Mutating a minibinder against a UspA-like protein

The target was a universal stress protein UspA-like protein from Natrialbaceae.

Target sequence: MSRHVLVAVDDTEASRAAFEYALAEYPDATITVLHVFDPTHPHIYADATGGSGDRYVEFARAGRERGAALLEEVTSLAADRGREVRTVLEDGRAPGAIVDYAAEADVDHLVLGSRDGSASRLGTGSVCQTVAKRASVPVTIV

Starting binder sequence: MKVKAINKDGLIVIEYENITKEQLYKLKEIEKEIPARLHEDDGKYFLVMLEKDGKFSEYEGKIYINGKDPLLQ

Predicted structure:
């Protein structure tokens, strides 16, 4: 009975579809929803101030706030369907963090969206392809 | 050359200003050794990494990552 399903999400439609799929397909599982934010990948630099390290810290805070908001939205969507989910926000690079979390938490199954990040649309699928190659558990790509 | 660093909220940011081309190549080698990213913005270079991914220390005005000064070896 007790399965533990990990769903990795970002702010994309594919991610939302993967989450909905997991809710429907695994009605009796413990579901953990993971969002990974990479704060080392900022490139925005405001014209109004000189470049400084503080911008990277502010960018990281803003990204974590957006990630927390995404996870709250997912929790509400689950609650609307009478479901409870666990949420985790991690700093790091998505493929490695997903694989590492699944191994550390004894996850039985991974669910991923087929696309990640709107900015890298032409290179989409690199996260899910890397995770599928490295994971030691079944991976469903939605 | 000027160097300054922030270690805050689990993020390490090292700002390098007025570096030579040789020094830039040394910073690019660090990207291969640890999970850090080198950014260029407005003539400055920023090496950005997660605190959990490497040990950061400062000694006599120099910055060390995993016991090495990226610019001096």
């Amino acid at each position: 009975m007790s399965r533990h399903v990990l769903v990795a999400v970002d702010d994309t439609e594919a991610s939302r579809a993967a989450f909905e799929y997991a809710l429907a397909e695994y009605p009796d599982a413990t579901i953990t929803v993971l969002h990974v934010f990479d704060p080392t990948h900022p490139h925005i630099y405001a014209d109004a101030t000189g470049g400084s390290g503080d911008r990277y810290v502010e960018f990281a805070r803003a990204g974590r706030e957006r990630g927390a908001a995404l996870l709250e939205e997912v929790t509400s969507l689950a609650a609307d369907r009478g479901r409870e989910v666990r949420t985790v926000l991690e700093d790091g690079r998505a493929p490695g963090a997903i694989v590492d979390y699944a191994a550390e938490a004894d996850v039985d199954h991974l669910v991923l969206g087929s696309r990640d990040g709107s900015a890298s649309r032409l290179g989409t699928g690199s996260v899910c392809q890397t995770v599928a190659k490295r994971a030691s558990v079944p991976v469903t790509i939605v | 050359m000027k160097v300054k660093a922030i270690n805050k909220d689990g993020l390490i940011v090292i700002e390098y200003e007025n570096i030579t081309k040789e020094q830039l190549y040394k910073l690019k080698e660090i990207e291969k050794e640890i999970p850090a990213r080198l950014h260029e913005d407005d003539g400055k270079y920023f090496l950005v990494m997660l605190e959990k991914d490497g040990k950061f220390s400062e000694y006599e005005g120099k910055i060390y990552i995993n016991g090495k000064d990226p610019l001096l070896q």

Every structure and every statement about binding here came from computation, not experiment.

1. After I6V and P35K, the binder was predicted to hold the target more tightly than the starting design did. In its first strand, I6 had rested against target G53 and D54, whereas the shorter valine reached only G53. Loop position 35 merely grazed target R93 as either residue. These contacts did not explain the gain, and neither mutation could be credited alone. Both were carried forward.

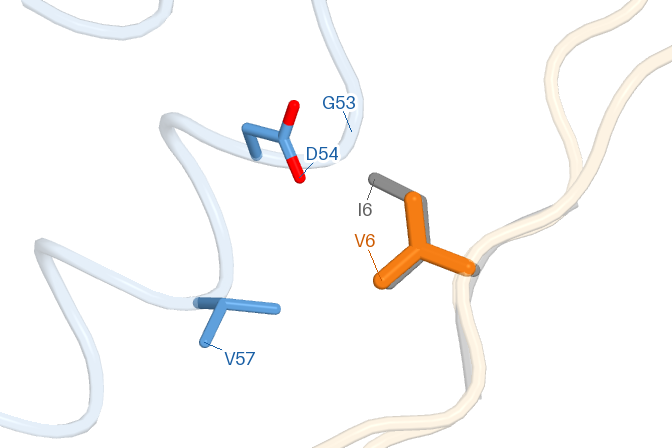
I6V near target G53, D54 and V57, with the old side chain gray, the new one orange and target residues blue. These views use one predicted model apiece and draw its polar contacts as dashes; a bond that most other predictions lack is treated as absent in the text.

2. With R37N and K52E in place, the binder was predicted to fall far short of the best design so far. In the third strand, asparagine hydrogen-bonded to target T40 but gave up arginine's salt bridge to target D38. Loop residue K52 had formed a salt bridge with target E90 and a hydrogen bond to the backbone of D91, while glutamate only brushed D91. Reversing a charge beside these acidic residues probably contributed. Both mutations were dropped.

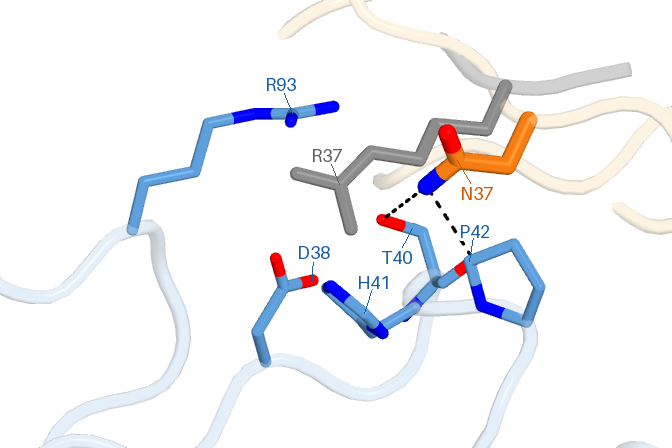
R37N with target D38, T40, H41 and R93.

3. When L11N and L50F were present, the binder's predicted hold loosened greatly. L11, in the second strand, had lain against target P39, Y56 and V57, and L50, in the fourth, against P39 and D91. The mutant could not be placed reliably on the target, so its contacts were unknown. A polar group at a greasy site or a bulky ring in place of leucine could have been responsible. Neither was kept.

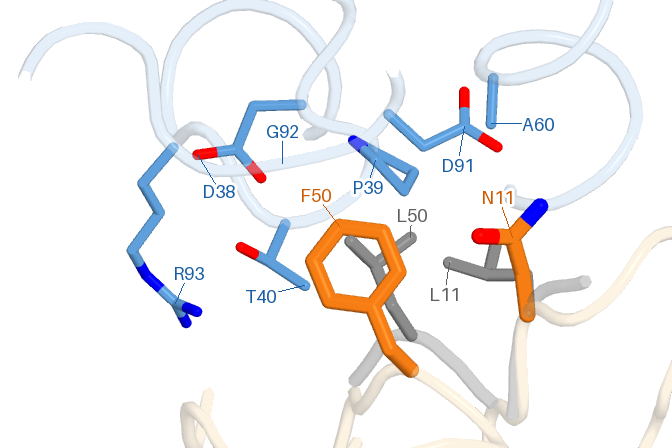
L11N and L50F near target P39, T40, A60 and D91.

4. After F46E and L50V, the binder was expected to grip far more loosely than the best design so far. The ring of F46, in the fourth strand, had covered target G51, S52 and Y56. Again, no trustworthy arrangement of the complex emerged. Charged glutamate would be a poor substitute on that surface, and valine might not span L50's site, but the effects could not be separated. The mutant was discarded.

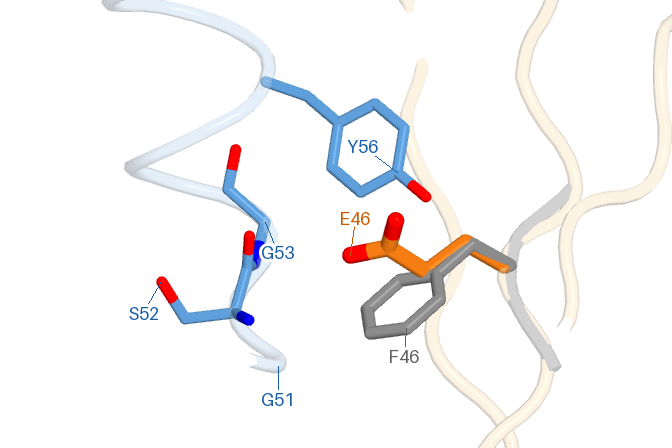
F46E, laid onto the earlier design's pose, with target G51, S52, G53 and Y56.

5. With D9K in place, the binder underperformed the best design so far in the prediction. This loop position kept its contact with target V57 and its backbone hydrogen bond to target R64, but lost its salt bridge to R61. Lysine brought positive charge toward a helix face bearing arginines, which suggested that an acid suited the site. Aspartate was retained.

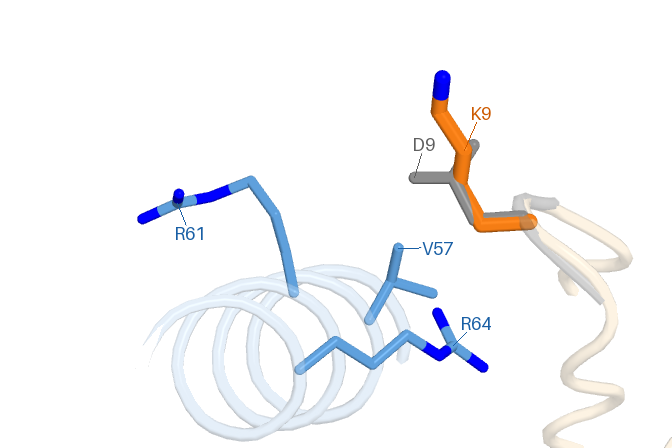
D9K with target V57, R61 and R64.

6. Once F46L and V48A were introduced, the binder's modelled hold loosened. Both lay in the fourth strand. Leucine still met target Y56 and reached Y45, but left G51 and S52, while alanine kept valine's partners, target T40 and Y56. Binder D41 gained contacts with target Y45 and G50, yet thinner coverage by the smaller side chains may have outweighed them. The pair was not adopted.

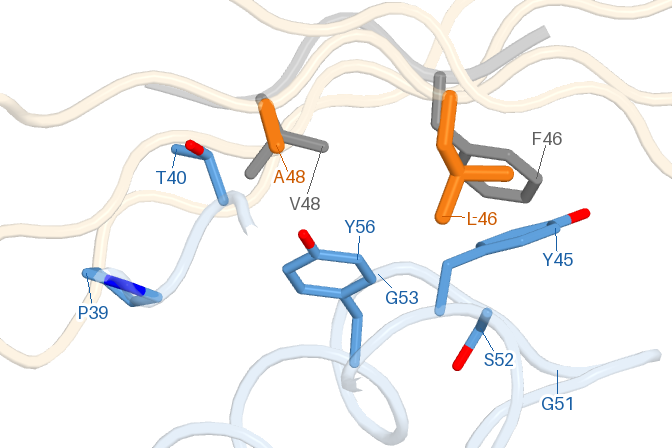
F46L and V48A with target T40, Y45, G51, S52 and Y56.

7. After L11V and K35S, the predicted grip was far weaker than that of the best design so far. Valine kept target P39 but no longer reached Y56 or V57, and binder K52 lost its salt bridge to target E90. Position 35 still only skimmed target R93. The shortened side chain at 11 was the likelier cause, since leucine had linked a target loop to the helix, although it was not tested alone. Both mutations were dropped.

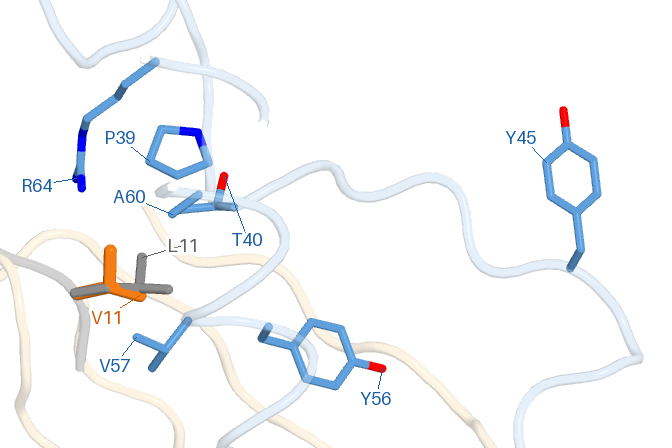
L11V with target P39, Y56 and V57.

8. With D9E in place, the binder was predicted to outperform the best design so far. Glutamate preserved aspartate's interactions with target V57, R61 and R64. Meanwhile, binder K8 was no longer close to the like-charged R61 and formed a salt bridge with target D54. The longer acid may have let both binder residues find favorable partners. D9E was carried forward.

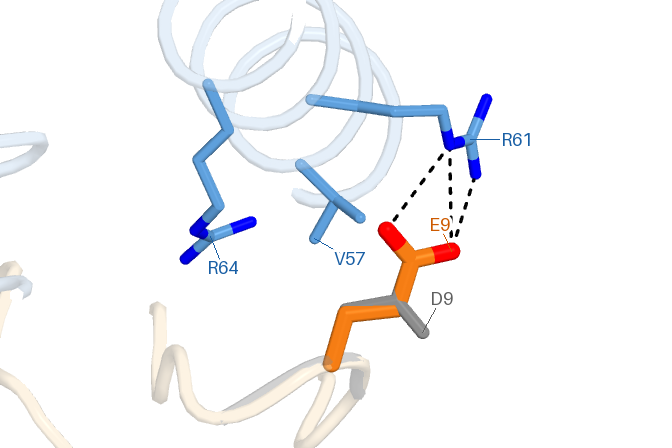
D9E with target V57, R61 and R64.

9. When G54V was added, the binder's computed hold tightened. This binder loop position made no lasting contact with the target as glycine or as valine, so the contacts offered no explanation. Valine restricts the backbone more than glycine does and might have steadied the loop. G54V joined the best design so far.

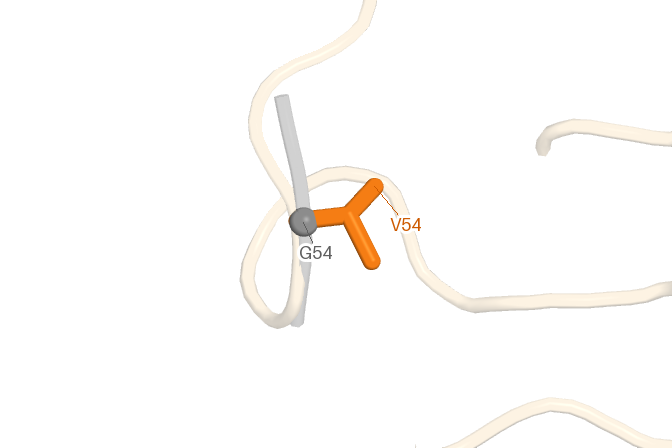
G54V, with no target residue close enough to be drawn.

10. After L72N, the binder was predicted to hold on about as tightly as the best design so far. Neither side chain engaged the target steadily from this loop near the binder's C-terminus. Elsewhere, binder K44 gained a hydrogen bond to the backbone of target G51, without evident benefit. Leucine stayed.

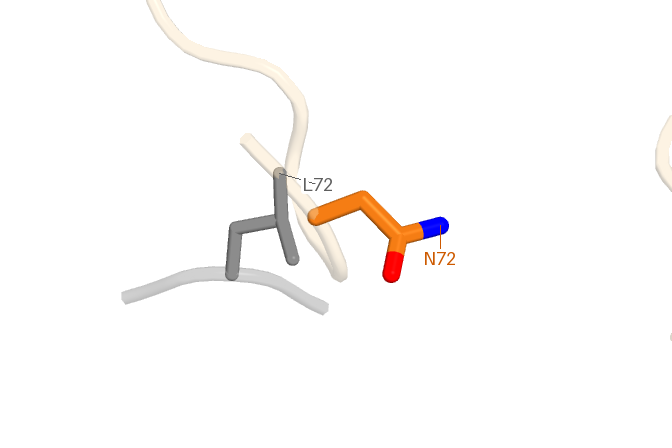
L72N, with no target residue near enough to be shown.

11. With H39F and M49F in place, the binder was expected to do worse than the best design so far. In the third strand, phenylalanine kept histidine's contacts with target P42 and Y56 and added Y45, but could not hydrogen-bond to the backbone of T40. Position 49 hardly met the target either way. Binder L11 also lost target Y56, and R37 its salt bridge to target D38. Lost polar bonds may have outweighed the extra packing, and neither mutation was kept.

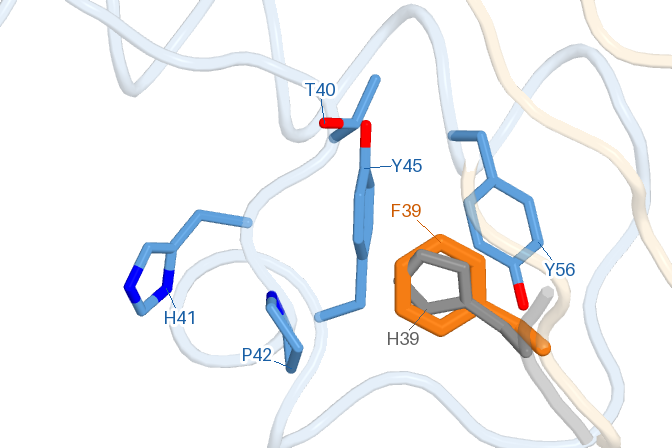
H39F with target T40, P42, Y45 and Y56.

12. Once E15N and D41Y were made, the binder's predicted hold loosened. E15, in the second strand, had lightly touched target S52 and G53, and asparagine made no stable contact. In the third strand, tyrosine gave up aspartate's hydrogen bond to the backbone of target G51 and only grazed A46. The ring apparently gained little in return, though either mutation could have mattered. Both were set aside.

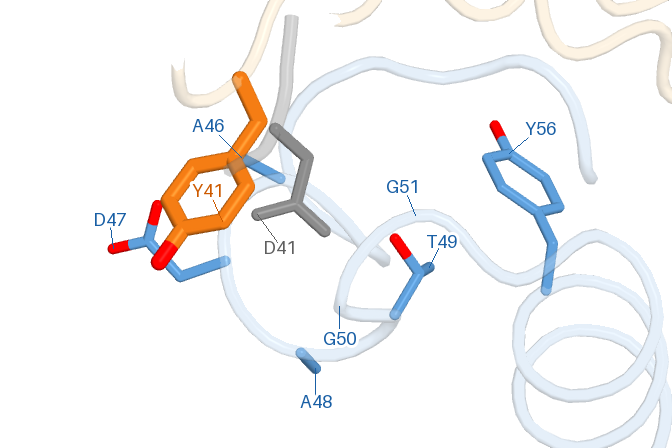
D41Y beside the target stretch from A46 to G51 and Y56.

13. After E15F, the binder was modelled as holding far more loosely than the best design so far. Phenylalanine found no steady partner where glutamate had skirted target S52 and G53. Binder D41 gained a hydrogen bond to the backbone of target G50, but K8 lost its salt bridge to target D54. So large a decline was hard to explain from these contacts. Glutamate remained.

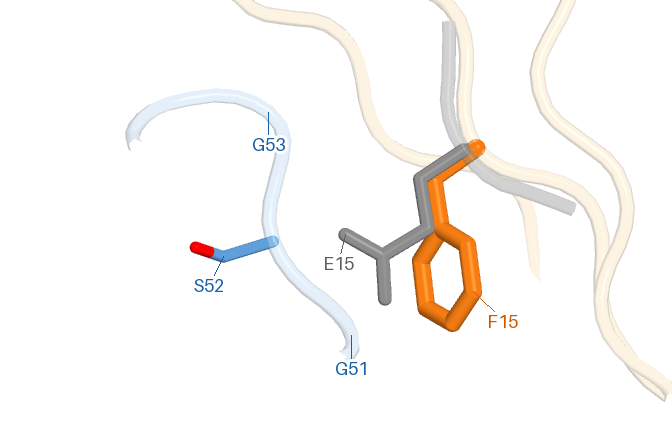
E15F near target G51, S52 and G53.

14. With L50K in place, the binder was predicted to perform far below the best design so far. Lysine still lay against target P39 and even formed a salt bridge with D91. However, binder K52 lost its bridge to target E90, L11 lost target Y56, and E9 lost its backbone hydrogen bond to target R64. Leucine's nonpolar shape probably seated the binder better than the new ion pair did, and it was retained.

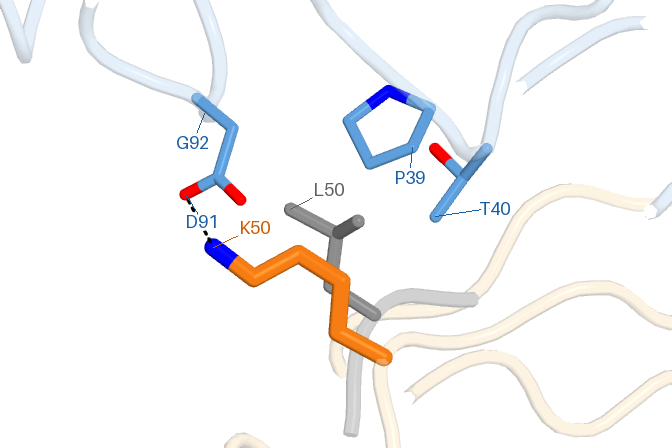
L50K with target P39, T40, D91 and G92.

15. When E9W was present, the binder's expected hold loosened sharply. Tryptophan lay against target V57 and R61 and kept the backbone hydrogen bond to R64, but the salt bridge vanished and binder L11 lost target Y56. As with D9K, the result suggested that R61 needed an acidic partner, for which a large ring was no replacement. The mutation was rejected.

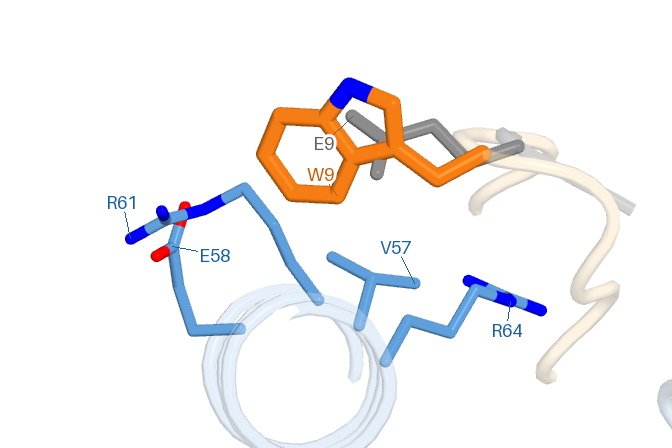
E9W with target V57, E58, R61 and R64.

16. After R37M and D41L, the binder was predicted to hold more tightly than the best design so far. Methionine surrendered arginine's salt bridge to target D38 and hydrogen bond to T40, but removed a positive charge near R93 and settled against T40, P42 and Y45. Leucine exchanged aspartate's hydrogen bond to target G51 for packing against A48, G51 and Y56. Binder D42 now bonded to the G51 backbone and A36 to target R93, while H39 lost its contacts with target T40 and P42. Nonpolar coverage plausibly repaid the lost bonds, but the credit belonged to the pair. Both were carried forward.

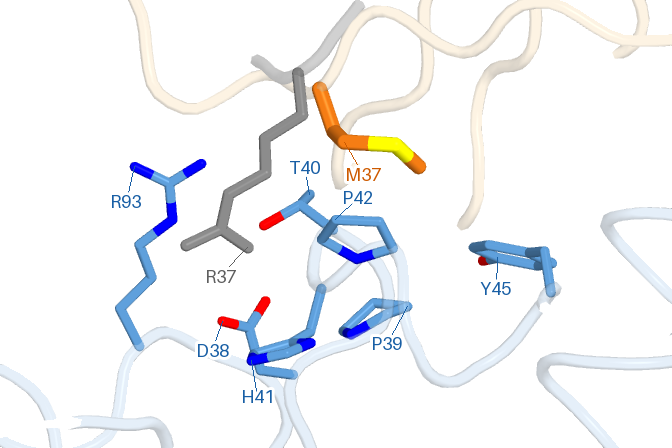
R37M with target D38, T40, P42, Y45 and R93.

17. With E9R and M37F in place, the binder was computed to lag far behind the best design so far. Phenylalanine met the same target residues as methionine: T40, P42 and Y45. Arginine, by contrast, lost the salt bridge to target R61 and the backbone hydrogen bond to R64, and binder L11 again left target Y56. Earlier results at position 9 pointed to the charge reversal, although M37F was not tested separately. Both were dropped.

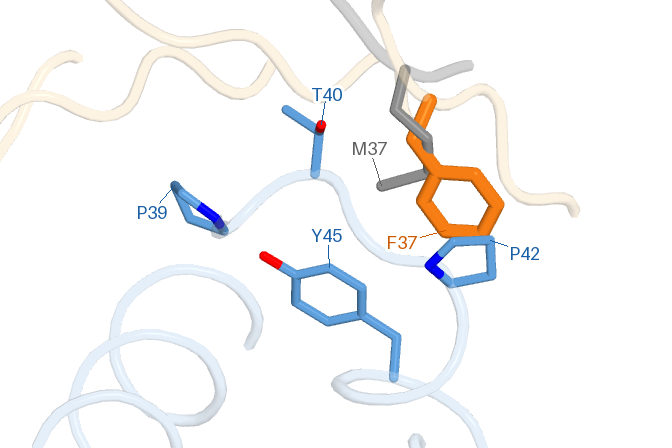
M37F with target P39, T40, P42 and Y45.

18. Once L41F was introduced, the binder's predicted hold loosened. Phenylalanine lay against target T49 and G50 instead of A48, G51 and Y56, and binder D42 lost its hydrogen bonds to the backbone of target G50 and G51. Like tyrosine earlier, the ring seemed unable to occupy the spot that suited leucine. L41 stayed.

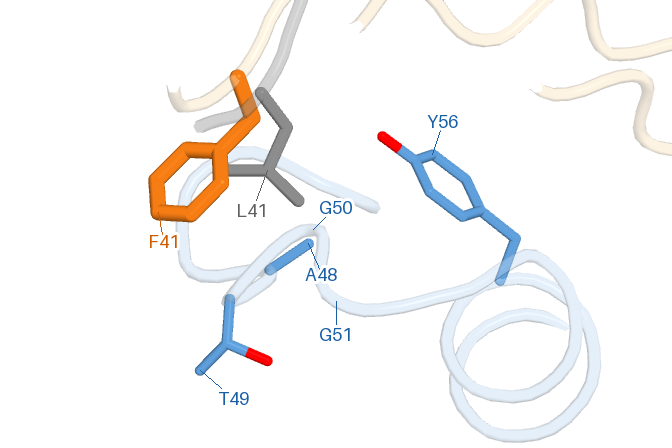
L41F with target A48, T49, G50, G51 and Y56.

The best design overall was mutant 16, carrying I6V, D9E, P35K, R37M, D41L and G54V. It was predicted to bind far better than the starting design, with a confidently modelled interface.

Final binder sequence: MKVKAVNKEGLIVIEYENITKEQLYKLKEIEKEIKAMLHELDGKYFLVMLEKDVKFSEYEGKIYINGKDPLLQ

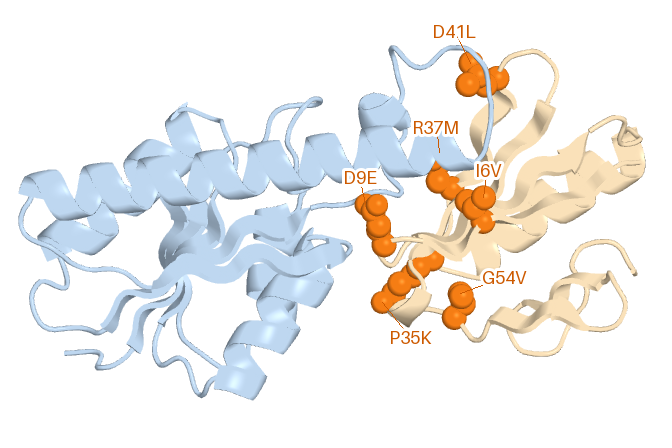
The final complex, with the target pale blue, the binder pale orange and side chains that differ from the start as orange spheres.

The predictions favored a largely nonpolar binder face around target Y56, formed by L11, V13, L41, F46 and V48, with H39 supplying a hydrogen bond. Leucine at 50 covered target P39, and methionine at 37, introduced together with L41, covered target T40, P42 and Y45. At the edges, they favored complementary charges: an acid at 9, preferably glutamate, for target R61, and lysines at 8 and 52 for target D54 and E90. Binder D42 and K44 bonded to the backbone of the target's glycine-rich loop, and valine at 54 helped without steady contact.

The predictions argued against a basic or aromatic residue at 9, lysine at 50, and phenylalanine at 15 or 41. On the less certain evidence of paired mutations, they also disfavored smaller or polar residues at 11 and 46, a smaller one at 48, phenylalanine at 39 and an acid at 52.